# Side-chain changes in a minibinder against a Segniliparus FMN reductase-like protein

The target was the NADPH-dependent FMN reductase-like domain-containing protein from Segniliparus.

Target sequence: MTNVLVLVGSVRTGSVNRKLAQVAVEAAPEGVSVDIYPGLELLPHFNQDLEDNPPLPDEVVRFKDAVSGADAVLLVTPAYNGAPSAVLKNGIDWASRPYGDGPITNKPVAVIGAAYNPKGGPQSIGFAGAAASVAGGSVIEETVFASIGALPDGEPSGDPQIVEGVKAVLAALVGAAKG

Starting binder sequence: SEEMEELEEELAFIMETEEAMMEELEEQGKMLTGKKQAAHWEKRVEYVEKTFKMMKENVLEQMAEVAASQ

The predicted pose of the binder on its target:
Amino acid sequence: MTNVLVLVGSVRTGSVNRKLAQVAVEAAPEGVSVDIYPGLELLPHFNQDLEDNPPLPDEVVRFKDAVSGADAVLLVTPAYNGAPSAVLKNGIDWASRPYGDGPITNKPVAVIGAAYNPKGGPQSIGFAGAAASVAGGSVIEETVFASIGALPDGEPSGDPQIVEGVKAVLAALVGAAKG
Amino acid sequence: SEEMEELEEELAFIMETEEAMMEELEEQGKMLTGKKQAAHWEKRVEYVEKTFKMMKENVLEQMAEVAASQ
């Protein structure tokens, strides 16, 4: 069983990015579990004093254990100011620690996202992938950008190209996890 | 122009960010201990290089469009 952990950078109920993550959950191929990490927003802001003065907060420990136990990570990012959300970036920061040896190290990573702005969305995906790569993750090139204004009734599940793209990303991500 | 100046500032920000991230990756590369770690590191470097190349190309295209319209 290959386990893909999904980190969703949007916290509000009904966000398109959360719906996009749910498309990935439902698109899981045979032998693959795709699970959204609950409570990413509960992580304290990264603070090296927390790391230097153990024990780490329980929320951090649970998150790091989830990333460590996953075979691959799927990042789902909005575009806030053309960049990943603070919630998602904070998750990447914690997953990178300890420096050079965080649970994201050498972990296969893919990035997808949804936004209204056709420039800001792909840019946010790029920054998230670059940050994950510097953090130590092995980020794959396959991605999906969902332009929210183009979605049927705001639903990524209703767009066959988005659904097909998410399936392709998952296939590539699982392939990287097995190689 | 004001539009051109904004694009120049955006390009400079992208280039500075790229430089900082590549510098960090280079430092990590000095600490590698084996062929598997090196292969993963090379893929991470490649991803970052391709990503920033695309971002810079997009801004340069916009600058060319603005210049052609002035």

All structures and binding outcomes described here were computed, and none came from measurement.

## The binder's second helix and the target's glycine-rich surface

The first variant carried Tyr47→Trp, in the binder's second helix. The tyrosine lay across the target's helical Gly129 and Ala130 and the loop residues Val139 and Ile140. With tryptophan in place, predicted binding was weaker than for the starting design, which remained the baseline. The variant could not be placed on the target with confidence, so its contacts were unknown. The larger indole ring may have been too wide for the space between helix and loop.

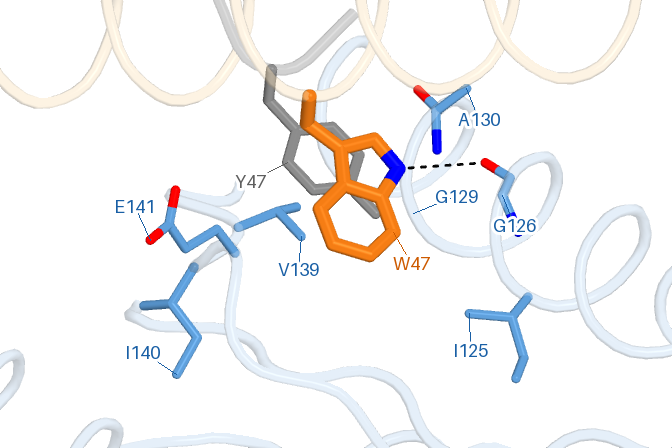
Tyr47→Trp near the target's Gly129, Ala130, Val139 and Ile140, with the old side chain in gray, the new one in orange and target residues in blue. In every panel, a dashed line is a polar contact in that particular model; a bond that most other predictions lack is treated as absent in the text.

A turn further along, Thr51→Ala shortened a side chain that rested on the target's Gly126. This variant was predicted to perform better than the baseline and took its place. Alanine only grazed Gly126, and the binder's Met55 lost its contact with that glycine, so extra packing did not explain the gain. Glycine leaves the target's backbone exposed, and a small residue may fit against it more easily than branched threonine. Alanine also favors helix formation.

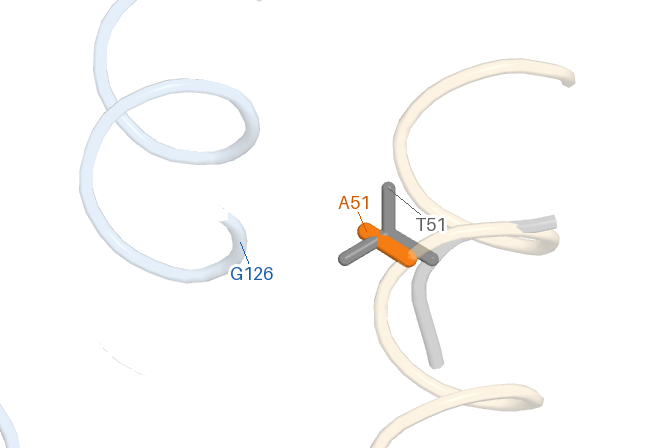
Thr51→Ala opposite the target's Gly126.

## The first helix, facing Tyr99, Gln123 and Phe127

Glu24→Met replaced a glutamate in the binder's first helix that hydrogen-bonded to the target's Tyr99 and packed against both Tyr99 and Val134. The variant was predicted to bind worse than the Ala51 baseline and was dropped. Methionine kept the Val134 contact but no longer engaged Tyr99, while the binder's Met55 returned to Gly126. A carboxylate is a good partner for a tyrosine hydroxyl, and the thioether was probably a poor substitute.

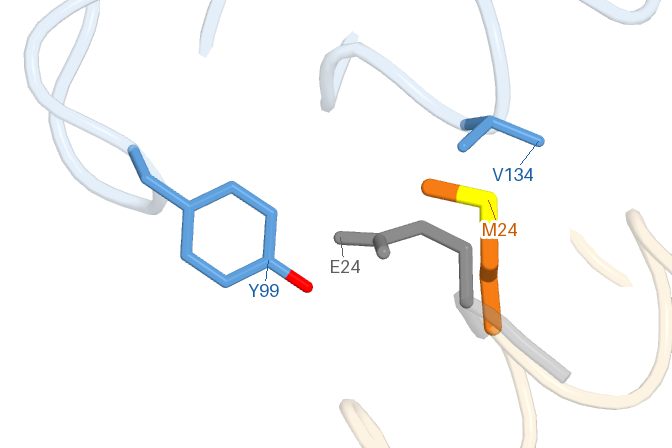
Glu24→Met beside the target's Tyr99 and Val134.

Nearer the start of that helix, Glu10→Asn changed a residue that only brushed the target's Gln123. Given this mutation, the model expected greatly improved binding, and the baseline now carried both Asn10 and Ala51. Asparagine formed a hydrogen bond to Gln123. The binder's Ile14 also settled against Gln123, and Met55 packed on Gly126. The shorter, neutral amide, which can both donate and accept hydrogen bonds, may have paired with the glutamine at a distance that let neighboring side chains close in.

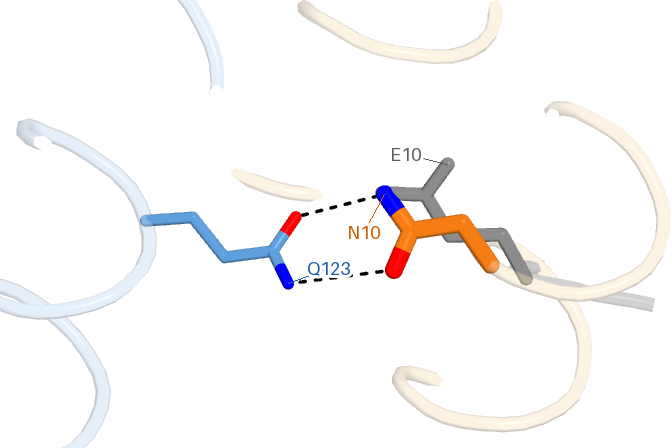
Glu10→Asn next to the target's Gln123.

Glu24→Tyr put an aromatic ring where the glutamate had bonded to the target's Tyr99 and leaned on Val134. With this mutation in place, computed binding was far weaker than for the baseline, and Glu24 stayed. No reliable bound arrangement emerged. Tyrosine can form hydrogen bonds, but its hydroxyl sits at the end of a rigid ring. Together with the methionine result, this suggested that the site needed glutamate's particular reach and polar tip.

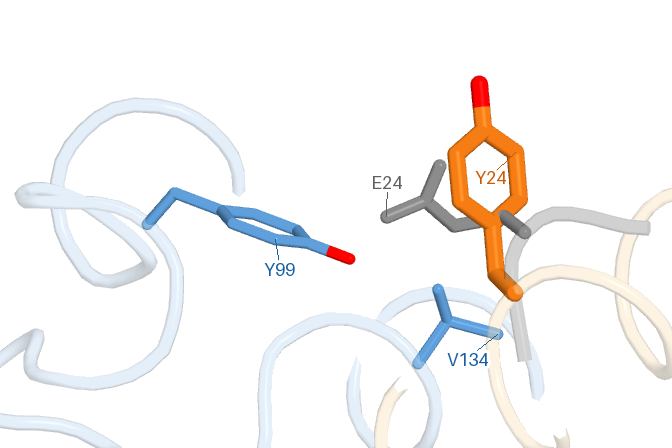
Glu24→Tyr with the target's Tyr99 and Val134.

Thr17→Val altered a first-helix residue that packed against the target's Phe127, exchanging its hydroxyl for a methyl group. In the prediction, this variant performed worse than the baseline and was not kept. Valine still touched Phe127, so the contacts offered no explanation. The two side chains are nearly the same shape, which hinted that threonine's polarity was useful even beside an aromatic ring.

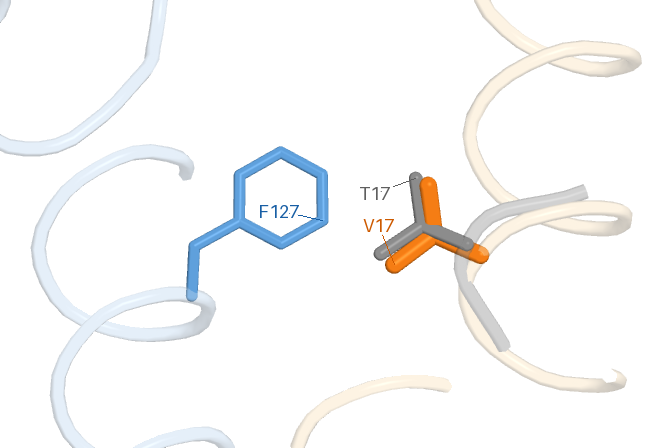
Thr17→Val against the target's Phe127.

## The second helix, from Lys119 to the loop after Val134

Toward the far end of the binder's second helix, Gln62→Trp replaced a glutamine that lay against the target's Lys119. The variant was expected to bind about as well as the baseline, which stayed unchanged. Tryptophan packed on the same lysine and found no additional partner. An aromatic face can sit comfortably along a lysine side chain, but here it apparently offered no net advantage over the amide.

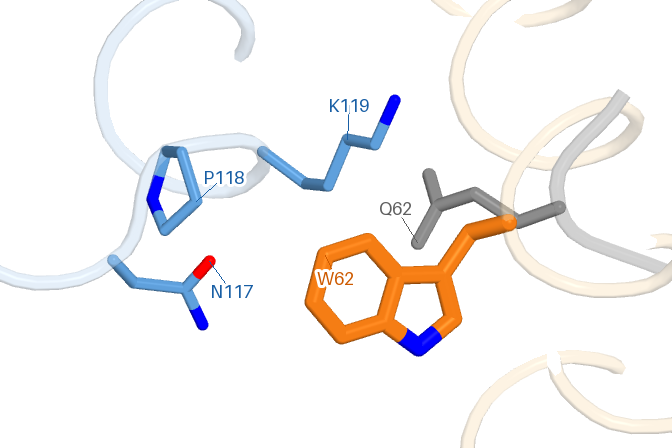
Gln62→Trp near the target's Asn117, Pro118 and Lys119.

Tyr47→Val removed the ring that spanned the target's Gly129, Ala130, Val139 and Ile140. The model expected sharply diminished binding for this mutation, and the tyrosine was retained. Valine reached only Ser133 and Val139. Elsewhere, the binder's Ala51 came against Gly126, while Ile14 lost Gln123 and Met55 lost Gly126. Small residues such as glycine and alanine leave a shallow surface that a flat ring can cover. Valine was probably too short to do so, just as tryptophan may have been too large.

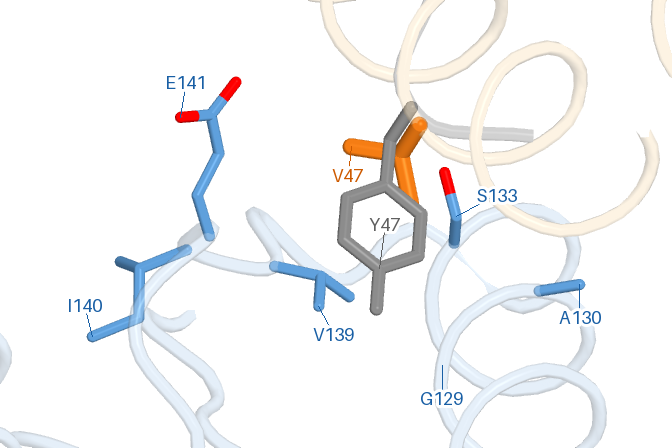
Tyr47→Val among the target's Gly129, Ala130, Ser133, Val139 and Ile140.

Arg44→Thr changed a binder residue at the place where the target's helix runs into a loop. The arginine's backbone hydrogen-bonded to the target's Ser133, and its side chain bonded to that serine's backbone while packing along Ser133, Gly136 and Gly137. With threonine there, predicted binding was far weaker than for the baseline, and the variant was discarded. Its position on the target was uncertain. Helix ends expose carbonyl oxygens that suit a long, positively charged donor, a role that threonine was unlikely to fill.

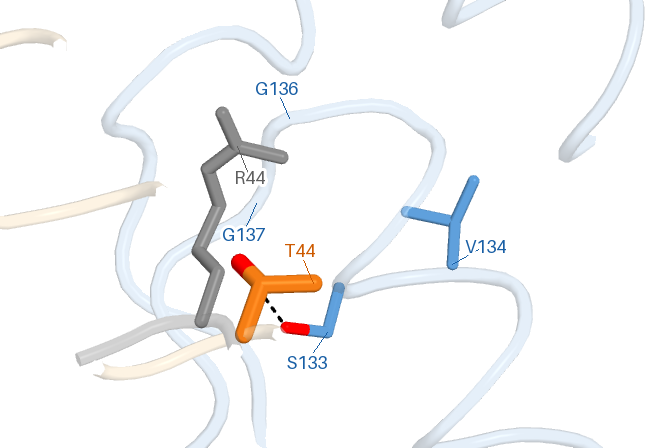
Arg44→Thr beside the target's Ser133, Val134, Gly136 and Gly137.

Phe52→Ser exchanged a binder ring that packed on the target's Phe127 and Ala130 for a small polar group. Against the target, this variant was modelled as performing far worse than the baseline, so Phe52 stayed. Serine made no consistent contact. The binder's Ile14 lost Gln123 and Met21 lost Ala131, although Lys50 gained packing against Glu141. Removing the ring probably left a gap in a hydrophobic patch and unsettled the first helix as well.

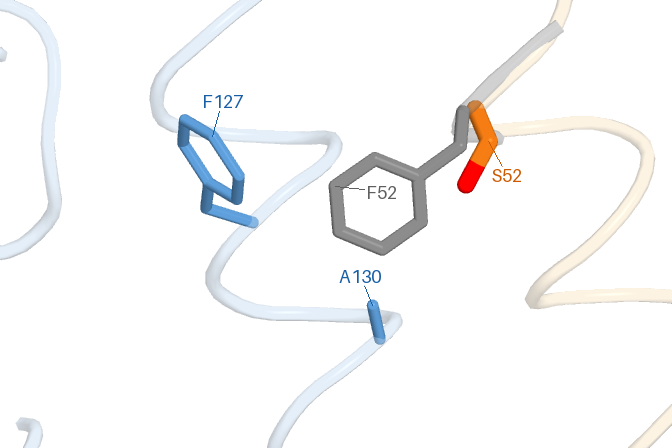
Phe52→Ser facing the target's Phe127 and Ala130.

Arg44→Asn placed a short amide where arginine had hydrogen-bonded to the target's Ser133 and stretched along Gly136 and Gly137. The variant was predicted to bind far worse than the baseline and was also set aside. Asparagine bonded to the backbone of Ser133 and Gly137 and packed on Ser133. However, it lost the packing against the glycines and the bond made by residue 44's own backbone. Hydrogen bonding alone seemed insufficient, and arginine's length, its charge or both probably mattered.

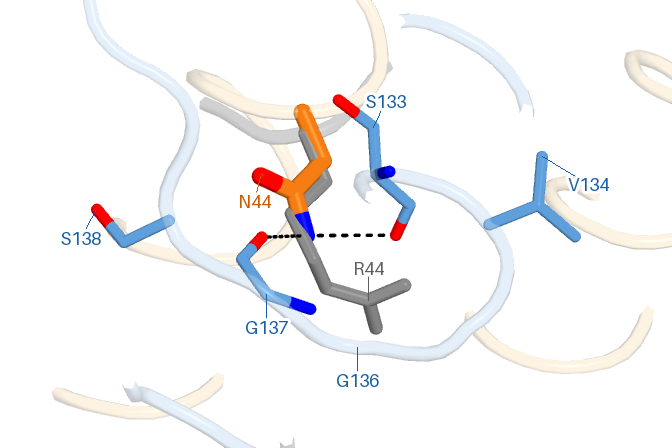
Arg44→Asn along the target's Ser133, Gly136, Gly137 and Ser138.

Phe52→Met substituted a flexible hydrophobic chain for the ring that met the target's Phe127 and Ala130. Given methionine, the model expected much poorer binding, and the baseline was left as it was. Met52 touched Phe127 but not Ala130. In the binder's first helix, Asn10 lost its hydrogen bond to Gln123, Ile14 lost its packing there, and Phe13 left Phe127. A new salt bridge from the binder's Glu61 to Lys119 and packing of Ala51 on Gly126 did not compensate. As with serine, the changes spread to other residues, suggesting that the rigid ring helped seat both helices.

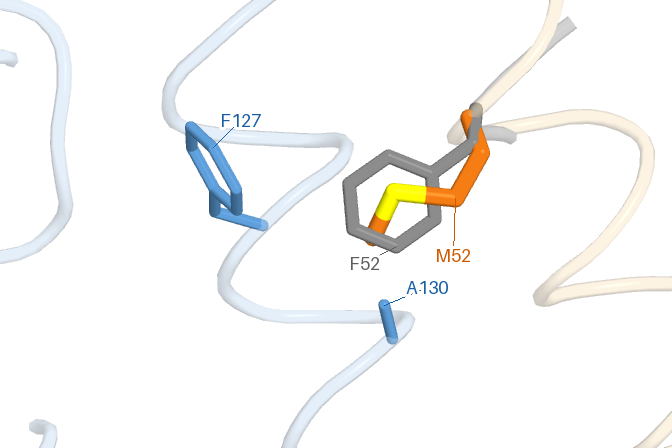
Phe52→Met next to the target's Phe127 and Ala130.

## The two ends of the target helix, Val134 and Lys119

Leu25→Thr changed a leucine in the binder's first helix that packed against the target's Val134. With threonine in place, computed binding was far weaker than for the baseline, and leucine was kept. The prediction did not settle on a dependable complex. Leucine against valine is a natural hydrophobic pairing, whereas threonine is shorter, partly polar and less suited to a helix. Any of those differences could have contributed.

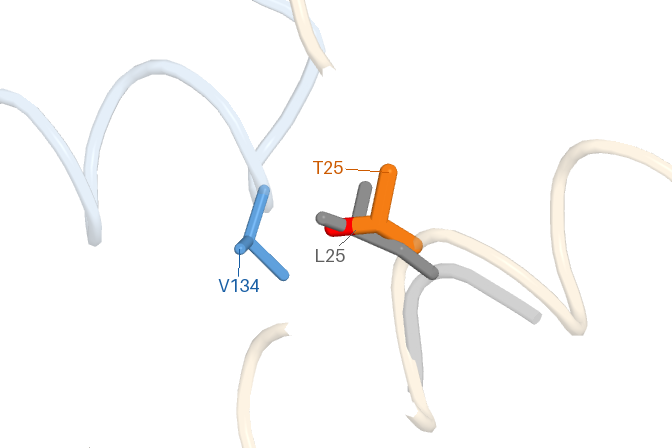
Leu25→Thr opposite the target's Val134.

In the binder's second helix, Asn58→Ser changed a residue that had no persistent contact with the target. This variant was predicted to perform better than the baseline, and Ser58 was carried forward with Asn10 and Ala51. Serine made only a glancing contact with the target's Lys119, too little to account for the gain. The smaller side chain may simply have left more room for the lysine.

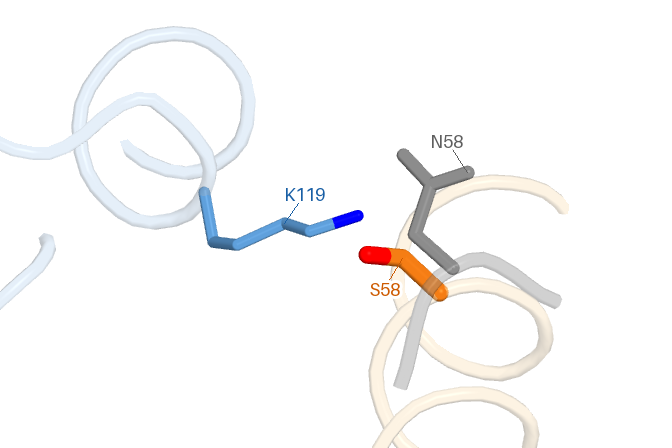
Asn58→Ser near the target's Lys119.

A turn away, Gln62→Met replaced the binder glutamine that packed on the target's Lys119. The variant was expected to bind worse than the new baseline and was not adopted. Methionine still packed on the lysine, so the contacts did not reveal the cause. Glutamine's amide or tryptophan's ring may suit a positively charged neighbor better than a thioether does, although the tryptophan had been tested before Ser58 was introduced.

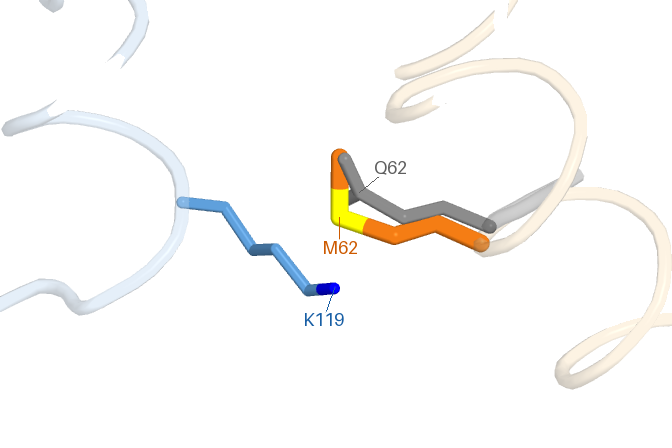
Gln62→Met against the target's Lys119.

## The middle of the first helix, near Phe127

Glu18→Phe put a large hydrophobic group at a binder position that made no regular contact with the target. For this mutation the model expected diminished binding, and the glutamate remained. Phenylalanine found no steady partner either, although the binder's His40 gained a hydrogen bond to the target's Ser138. The contacts left the loss unexplained. Giving up a helix-friendly, charged residue for a ring with no target surface to cover may have cost the binder some stability.

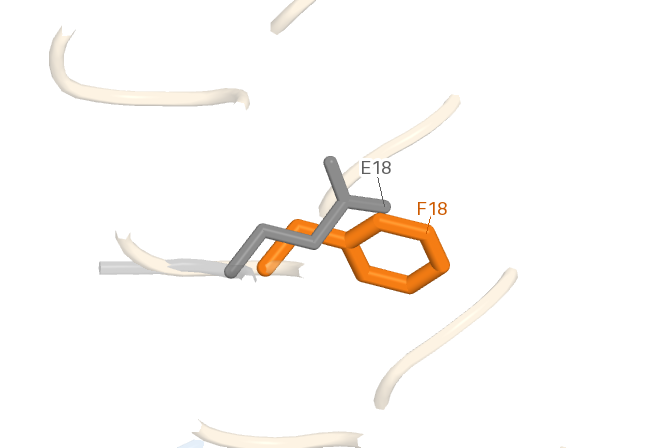
Glu18→Phe on the binder, with no target residue close enough to be drawn.

Thr17→Val was then tried on the baseline containing Ser58, where the threonine still rested on the target's Phe127. With valine in place, predicted binding was again weaker, and the mutation was dropped. Valine kept the Phe127 contact, but this time the binder's Tyr47 lost its packing on Ala130. Seeing the same result in two backgrounds supported a preference for threonine, though its structural basis remained unclear.

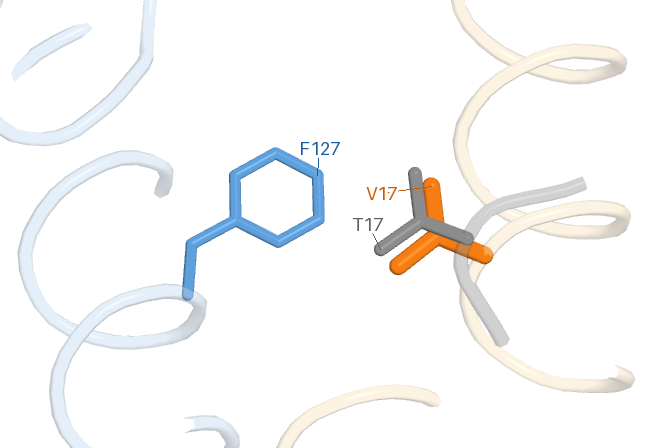
Thr17→Val in the Ser58 background, beside the target's Phe127.

Thr17→Tyr replaced that same threonine, packed against the target's Phe127, with a much larger side chain that also bears a hydroxyl. The variant was predicted to perform far worse than the baseline and was rejected. Tyrosine still touched Phe127 but gained no new partner. Its bulk may have crowded a residue already contacted by the binder's Phe13, Phe52 and Met55. Taken with the valine results, this suggested that the position favored both small size and polarity.

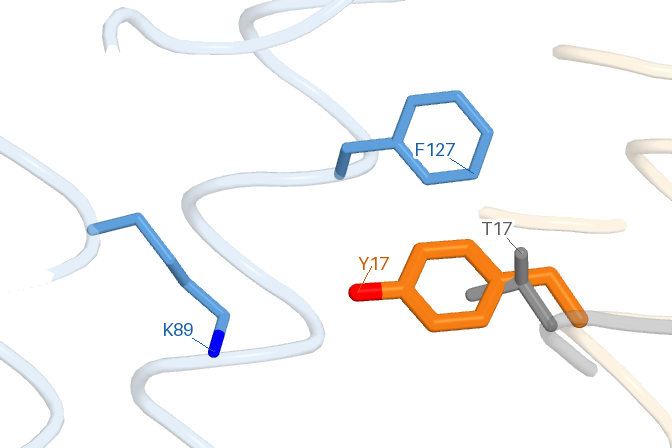
Thr17→Tyr near the target's Lys89 and Phe127.

## The interface as a whole

The best design combined Glu10→Asn, Thr51→Ala and Asn58→Ser. It was predicted to bind far better than the starting design, with a confidently modelled interface.

Final binder sequence: SEEMEELEENLAFIMETEEAMMEELEEQGKMLTGKKQAAHWEKRVEYVEKAFKMMKESVLEQMAEVAASQ

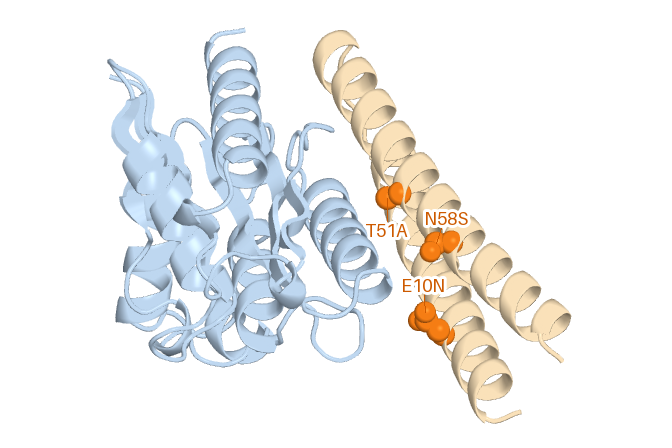
The whole final complex, with the target in pale blue, the binder in pale orange and the side chains that differ from the start as orange spheres.

The predictions favored a binder that laid two helices along the target helix running from Lys119 to Val134 and covered its hydrophobic face. They called for phenylalanine at binder position 52 against the target's Phe127 and Ala130, tyrosine at 47 over Gly129, Ala130 and Val139, and leucine at 25 against Val134. The binder's Phe13, Ile14, Met21, Val48 and Met55 added to this packing, but were not varied.

Around that core, the predictions favored polar side chains of the proper length. These were asparagine at binder position 10 for the target's Gln123, glutamate at 24 for Tyr99, and arginine at 44 for Ser133 and the loop beyond it. Small residues were preferred at binder positions 17, 51 and 58: threonine beside Phe127, alanine opposite Gly126 and serine near Lys119. Position 62 accepted glutamine or tryptophan against that lysine.

The changes to avoid, by these predictions, were shortening the binder's Arg44, Tyr47 or Leu25, removing the ring of Phe52, and putting larger aromatic rings at positions 17, 24 or 47. Added hydrophobicity was no general remedy either, since valine at 17, phenylalanine at 18 and methionine at 24 or 62 all lowered predicted binding.